# Fitting an antibody to a Lactobacillales heme-binding protein

The surface this antibody covers centers on a beta strand in a heme-binding protein from Lactobacillales. On one side lie the target's N-terminal tail and a helix bearing a tryptophan. On the other, the C-terminal helix offers valine and methionine side chains.

The target sequence is: MAGRKESPWLERKERTVLESGHSSLYVYAQKDRDIQFAKWAQDEHYAVCGGGFPIIEDREVTGAICVSGLAHLEDHKVITEVLKQMI

The starting antibody Fv is: VH: EVQLVESGGGLVQPGRSLRLSCTASGFTSSDYFMSWVRQAPGKGLEWVAEIDNKLGSYHTEYAESVKGRFTISRDDSKSIVYLQMNSLRTEDTALYYCTRDIHISISFIPLTLSFADVWGKGTTVTVSS VL: DIQMTQSPSSVSASVGDRVTITCRASQSISFAFNWYQQKPGKAPKLLIYAADILQSGVPSRFSGSGSGTDFTLTISSLQPEDFASYFCQQTYSYPLTFGGGTKVEME

Numbering runs sequentially along each chain, without an antibody scheme. Antibody residues are labeled heavy or light, and all others belong to the target. Every complex here is a computed model, and every binding outcome is a prediction drawn from those models.

At the start, CDR-H3 lies along the strand, making backbone hydrogen bonds to target Ala64, Cys66 and Ser68. Each mutant is built from and compared with the parent sequence, the best design so far.

## CDR-H2 and the tryptophan helix

Heavy G56D is predicted to weaken binding. The glycine only grazes target Ser7, Pro8 and Trp9, and the aspartate mutant cannot be placed reliably, so the cause is unclear.

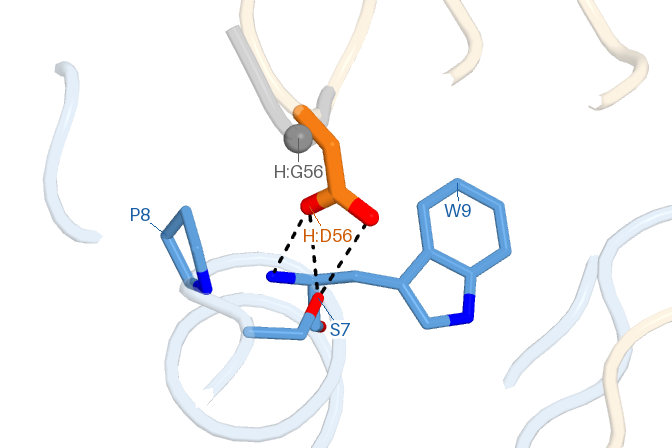
Heavy G56D, with the old residue in gray, the new in orange, and target Ser7, Pro8 and Trp9 in blue. Only one of the repeated predictions is pictured each time, with dashes for its possible hydrogen bonds; the discussion ignores those that don't recur across predictions.

Pairing heavy L55M with heavy G56D also weakens predicted binding. Heavy Leu55 rests against target Trp9, Arg12 and Ala47, but there is no dependable model of what methionine does there.

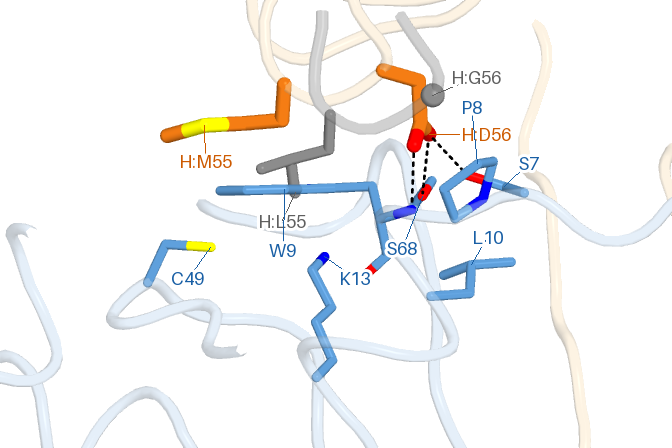
Heavy L55M and G56D near target Ser7, Pro8, Trp9 and Leu10.

Heavy L55A with light L96P is expected to weaken binding. Again the complex is uncertain. Alanine probably gives up packing on target Trp9, while proline might distort CDR-L3, although light Leu96 has no consistent contact to lose.

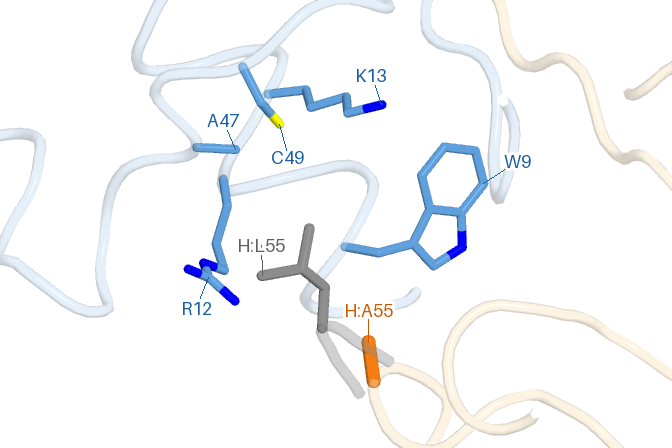
Heavy L55A beside target Trp9, Arg12 and Ala47.

## The central strand and its flanks

Together, heavy Y32T, G56D and F108L are predicted to strengthen binding, and this mutant becomes the parent sequence. Heavy Leu108 keeps the phenylalanine's contacts with target Ile55 and Met86 and adds Thr62. Heavy Asp56 hydrogen-bonds to Ser7 and the Trp9 backbone, a natural role for a carboxylate near the start of a helix. Heavy Thr32 gives up the tyrosine's contact with Gly69. Since the aspartate fares poorly alone, its effect appears to depend on its companions, and no single change earns the credit.

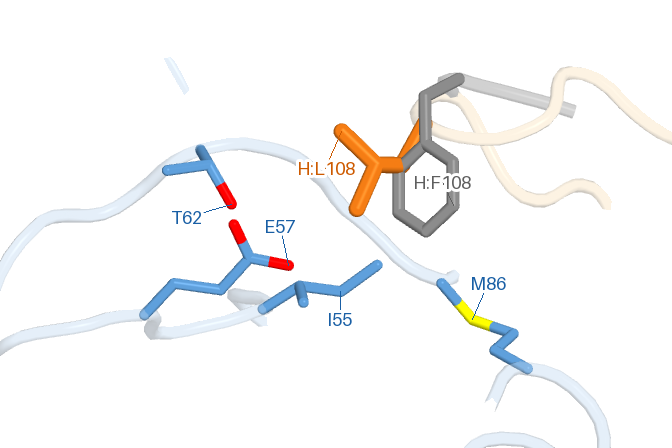
Heavy F108L among target Ile55, Glu57, Thr62 and Met86.

Light I53L weakens modeled binding. Leucine keeps the contacts with target Glu81 and Val82 and even adds Gln85, so the contacts do not explain the decline.

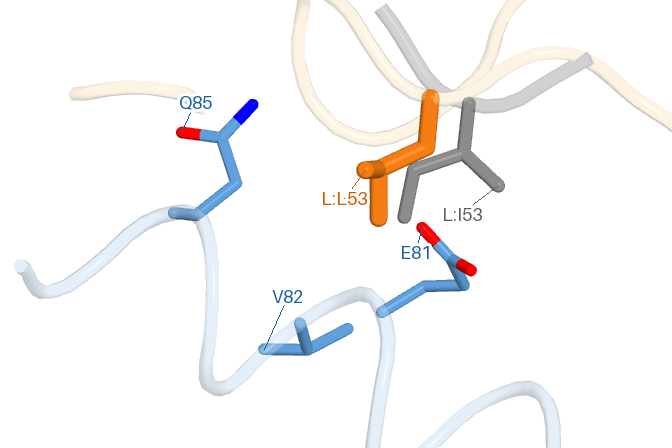
Light I53L against target Glu81, Val82 and Gln85.

Heavy L55F is predicted to strengthen binding and is carried forward. Both side chains lean on target Trp9, but an aromatic ring may match the flat indole better. The gain comes even though heavy Asp56 loses its hydrogen bonds in this model.

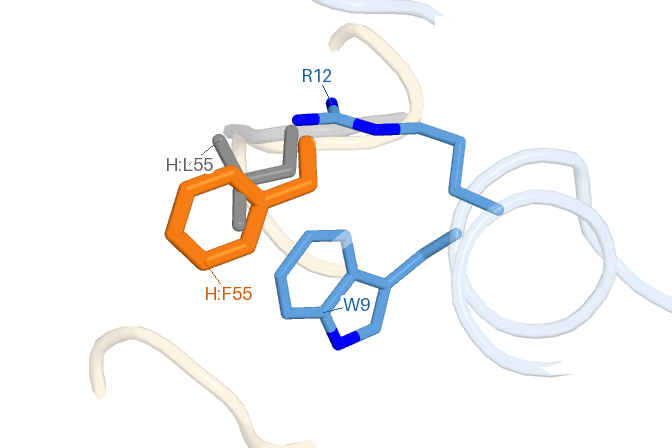
Heavy L55F beside target Trp9 and Arg12.

Combining heavy D31T, heavy F33L and light S93A sharply weakens predicted binding. Heavy position 31 loses its backbone hydrogen bond to target Ser68, and heavy Leu33 touches Ser68 without reaching Ser7 as the ring does. Light Ala93 drops a faint contact with Arg4, and heavy Glu50 switches its salt bridge from Arg4 to Lys5. A looser fit around Ser68 is one plausible cause.

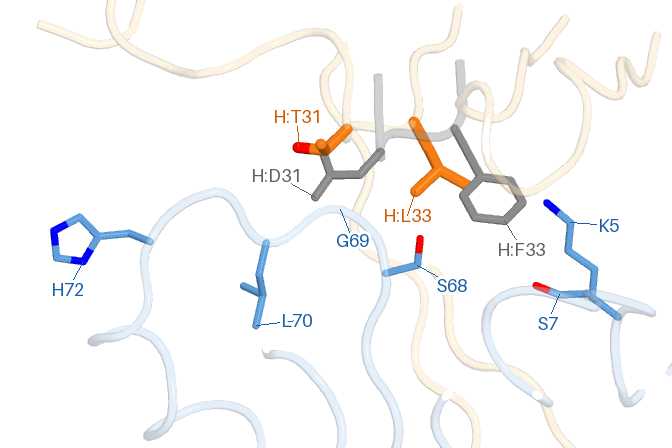
Heavy F33L and D31T near target Ser7, Ser68, Gly69 and Leu70.

With light F31Q and D52N, binding is predicted to strengthen, and both changes join the parent sequence. Light position 31 moves from target Val82 and Gln85 to Met86, while light Asn52 merely brushes Gln85, which the aspartate hydrogen-bonds. Across the interface, heavy Asp56 recovers its hydrogen bonds. That may help, as the local contacts show no obvious gain.

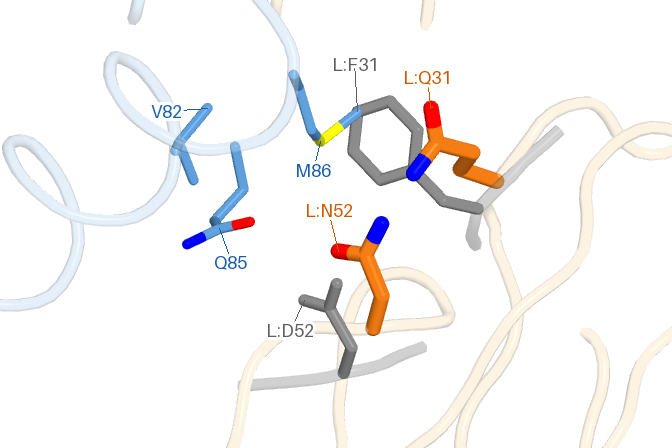
Light F31Q and D52N beside target Val82, Gln85 and Met86.

A mutant carrying heavy T32H, H103N and L108F is expected to weaken binding greatly. Heavy His32 still meets target Gly69, as the threonine now does, and heavy Asn103 adds hydrogen bonding to Ser68. Heavy Phe108, however, keeps Gly63 while losing Ile55 and Thr62. That lost packing may matter, though the changes are not tested separately.

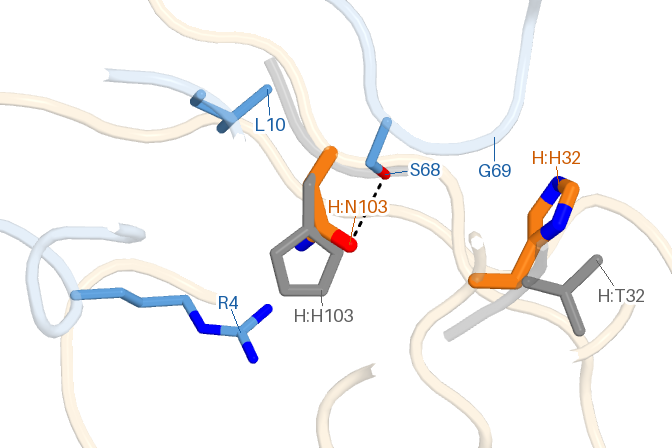
Heavy H103N and T32H with target Leu10, Ser68 and Gly69.

Predicted binding weakens steeply with heavy T32Y and S105A. Heavy Ser105 hydrogen-bonds to target Glu6 and pairs with the Cys66 backbone, whereas alanine, lacking a hydroxyl, retains only the packing on Leu10. Heavy Tyr32 just skims Gly69, and the antibody shifts on the target. Either change could be unsettling the strand pairing.

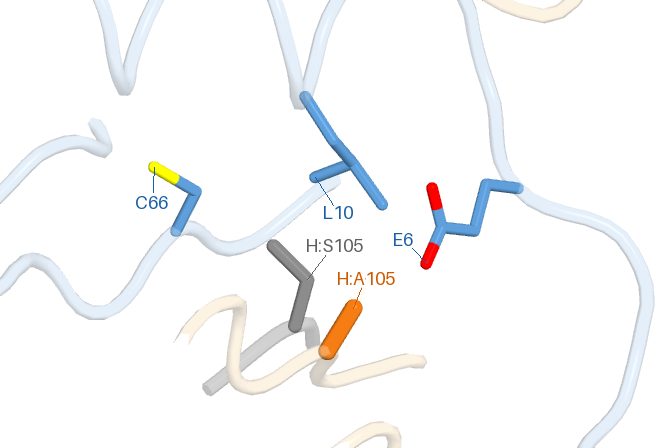
Heavy S105A among target Glu6, Leu10 and Cys66.

## CDR-L3 and target Arg4

Light L96W is predicted to weaken binding. The leucine's glancing contact with target Arg4 disappears, and tryptophan finds no lasting partner. Heavy Glu50 trades Arg4 for Lys5, and heavy Ser105 loses Glu6, suggesting that the bulky ring rearranges the target's tail.

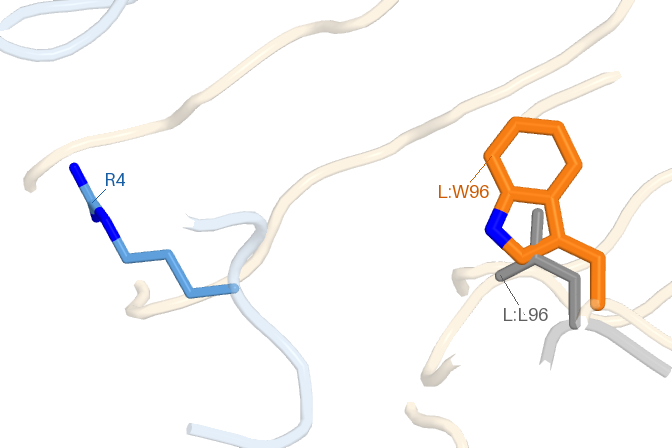
Light L96W near target Arg4.

Light T91R with Y94F weakens computed binding by a wide margin. Light Thr91 makes a backbone hydrogen bond to target Arg4, while arginine puts another positive charge beside it. Light Phe94 still lies against Arg4 but loses the tyrosine's hydrogen bond. Both repulsion and the missing hydroxyl could contribute.

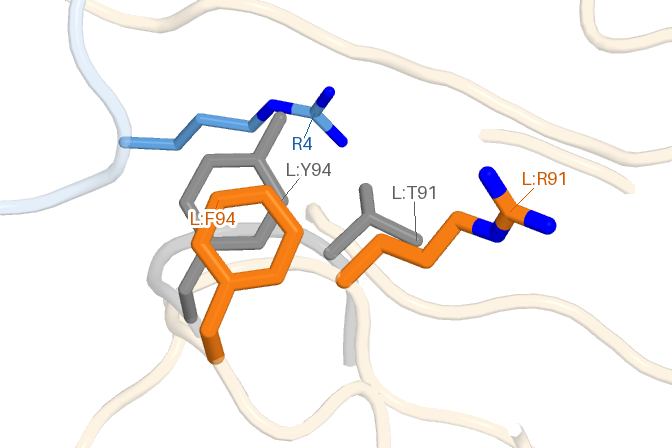
Light Y94F and T91R around target Arg4.

## The helices on either side

Light Q31A and A50L are predicted to strengthen binding greatly, giving a new parent sequence. Light Ala31 gives up the contact with target Met86, while light Leu50 grazes Val82 as well as the Met86 that alanine already brushes. These modest differences do not explain so large a gain. The antibody may settle differently, since heavy Asp31 now meets Leu70, heavy Phe33 reaches Gly69 and heavy Asn53 hydrogen-bonds to Ser68.

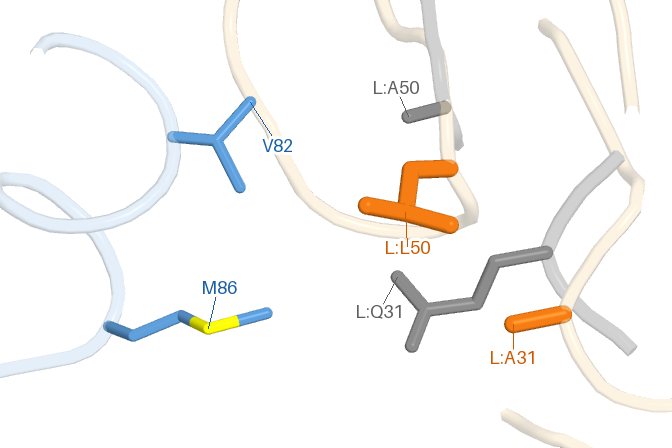
Light A50L and Q31A beside target Val82 and Met86.

Heavy T32Y, F55L and D56G, all returns to starting residues, severely weaken predicted binding. They remove the ring on target Trp9 and the carboxylate that bonds to Ser7 and the Trp9 backbone, along with a threonine that hardly reaches Gly69. The CDR-H2 losses are a likely cause, but the mutant yields no trustworthy structure.

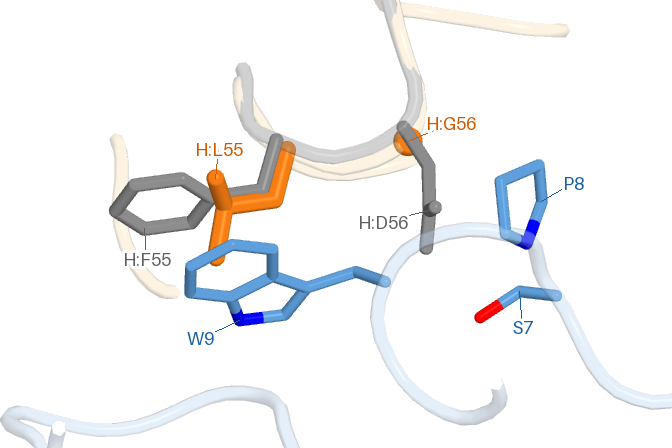
Heavy F55L and D56G, overlaid on the parent sequence's pose, near target Ser7, Pro8 and Trp9.

Heavy F33T plus I104F is expected to weaken binding substantially. Heavy Thr33 loses the ring's packing on target Ser68 and Gly69. Heavy Phe104 keeps Val67 but exchanges Ile65 for Val82. The antibody moves and sheds contacts with Leu70, consistent with a poorer fit along the strand and the loop beyond it.

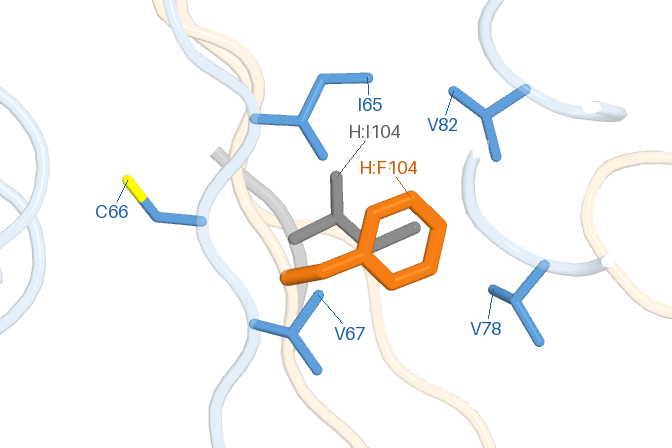
Heavy I104F among target Ile65, Val67, Val78 and Val82.

## The N-terminal tail

Light Y92D, S93G and L96Y leave predicted binding essentially unchanged, so the parent sequence stays. Light Asp92 forms a salt bridge with target Arg4, perhaps offsetting the loss of the tyrosine's packing and hydrogen bonds along Ala2 to Arg4. Light Gly93 remains peripheral, and light Tyr96 skims Lys5 where leucine presses on Arg4.

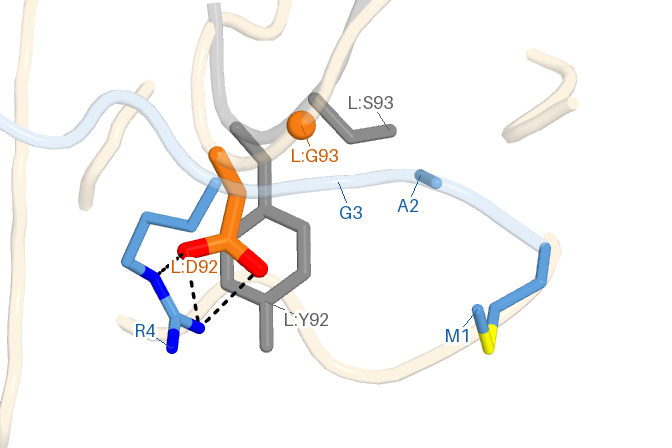
Light Y92D and S93G along target Met1, Ala2, Gly3 and Arg4.

## The whole interface

The best design carries heavy Y32T, L55F, G56D and F108L with light F31A, A50L and D52N. It is predicted to bind far more strongly than the starting antibody, through a confidently modeled interface.

Its sequence is: VH: EVQLVESGGGLVQPGRSLRLSCTASGFTSSDTFMSWVRQAPGKGLEWVAEIDNKFDSYHTEYAESVKGRFTISRDDSKSIVYLQMNSLRTEDTALYYCTRDIHISISLIPLTLSFADVWGKGTTVTVSS VL: DIQMTQSPSSVSASVGDRVTITCRASQSISAAFNWYQQKPGKAPKLLIYLANILQSGVPSRFSGSGSGTDFTLTISSLQPEDFASYFCQQTYSYPLTFGGGTKVEME

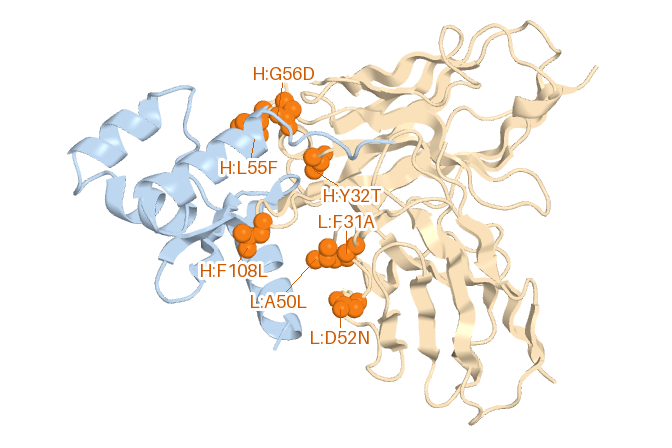
The final complex, with the target in pale blue, the antibody in pale orange and side chains that differ from the start as orange spheres.

The predictions favor a CDR-H3 that pairs with the target strand through the backbones of heavy His103, Ser105 and Ser107. They keep a hydroxyl at heavy 105 for target Glu6, and branched aliphatic side chains at heavy 104, 106 and 108 for Val67, Ile65 and Ile55. Alongside, they favor aromatic rings at heavy 33, over Ser68 and Gly69, and heavy 55, against Trp9, the latter being the only gain traced to a single change. Aspartate at heavy 56 suits Ser7, though it appears in improved designs only with heavy Thr32 and Leu108.

In the light chain, the models favor alanine at 31 paired with leucine at 50, and isoleucine at 53, by the C-terminal helix. Light Thr91, Tyr92, Tyr94 and Leu96 surround target Arg4 with hydrogen bonds and packing. Mostly on the evidence of combined changes, the predictions argue against positive charge beside Arg4, tryptophan at light 96, phenylalanine at heavy 104 or 108, and smaller side chains at heavy 33 or 105.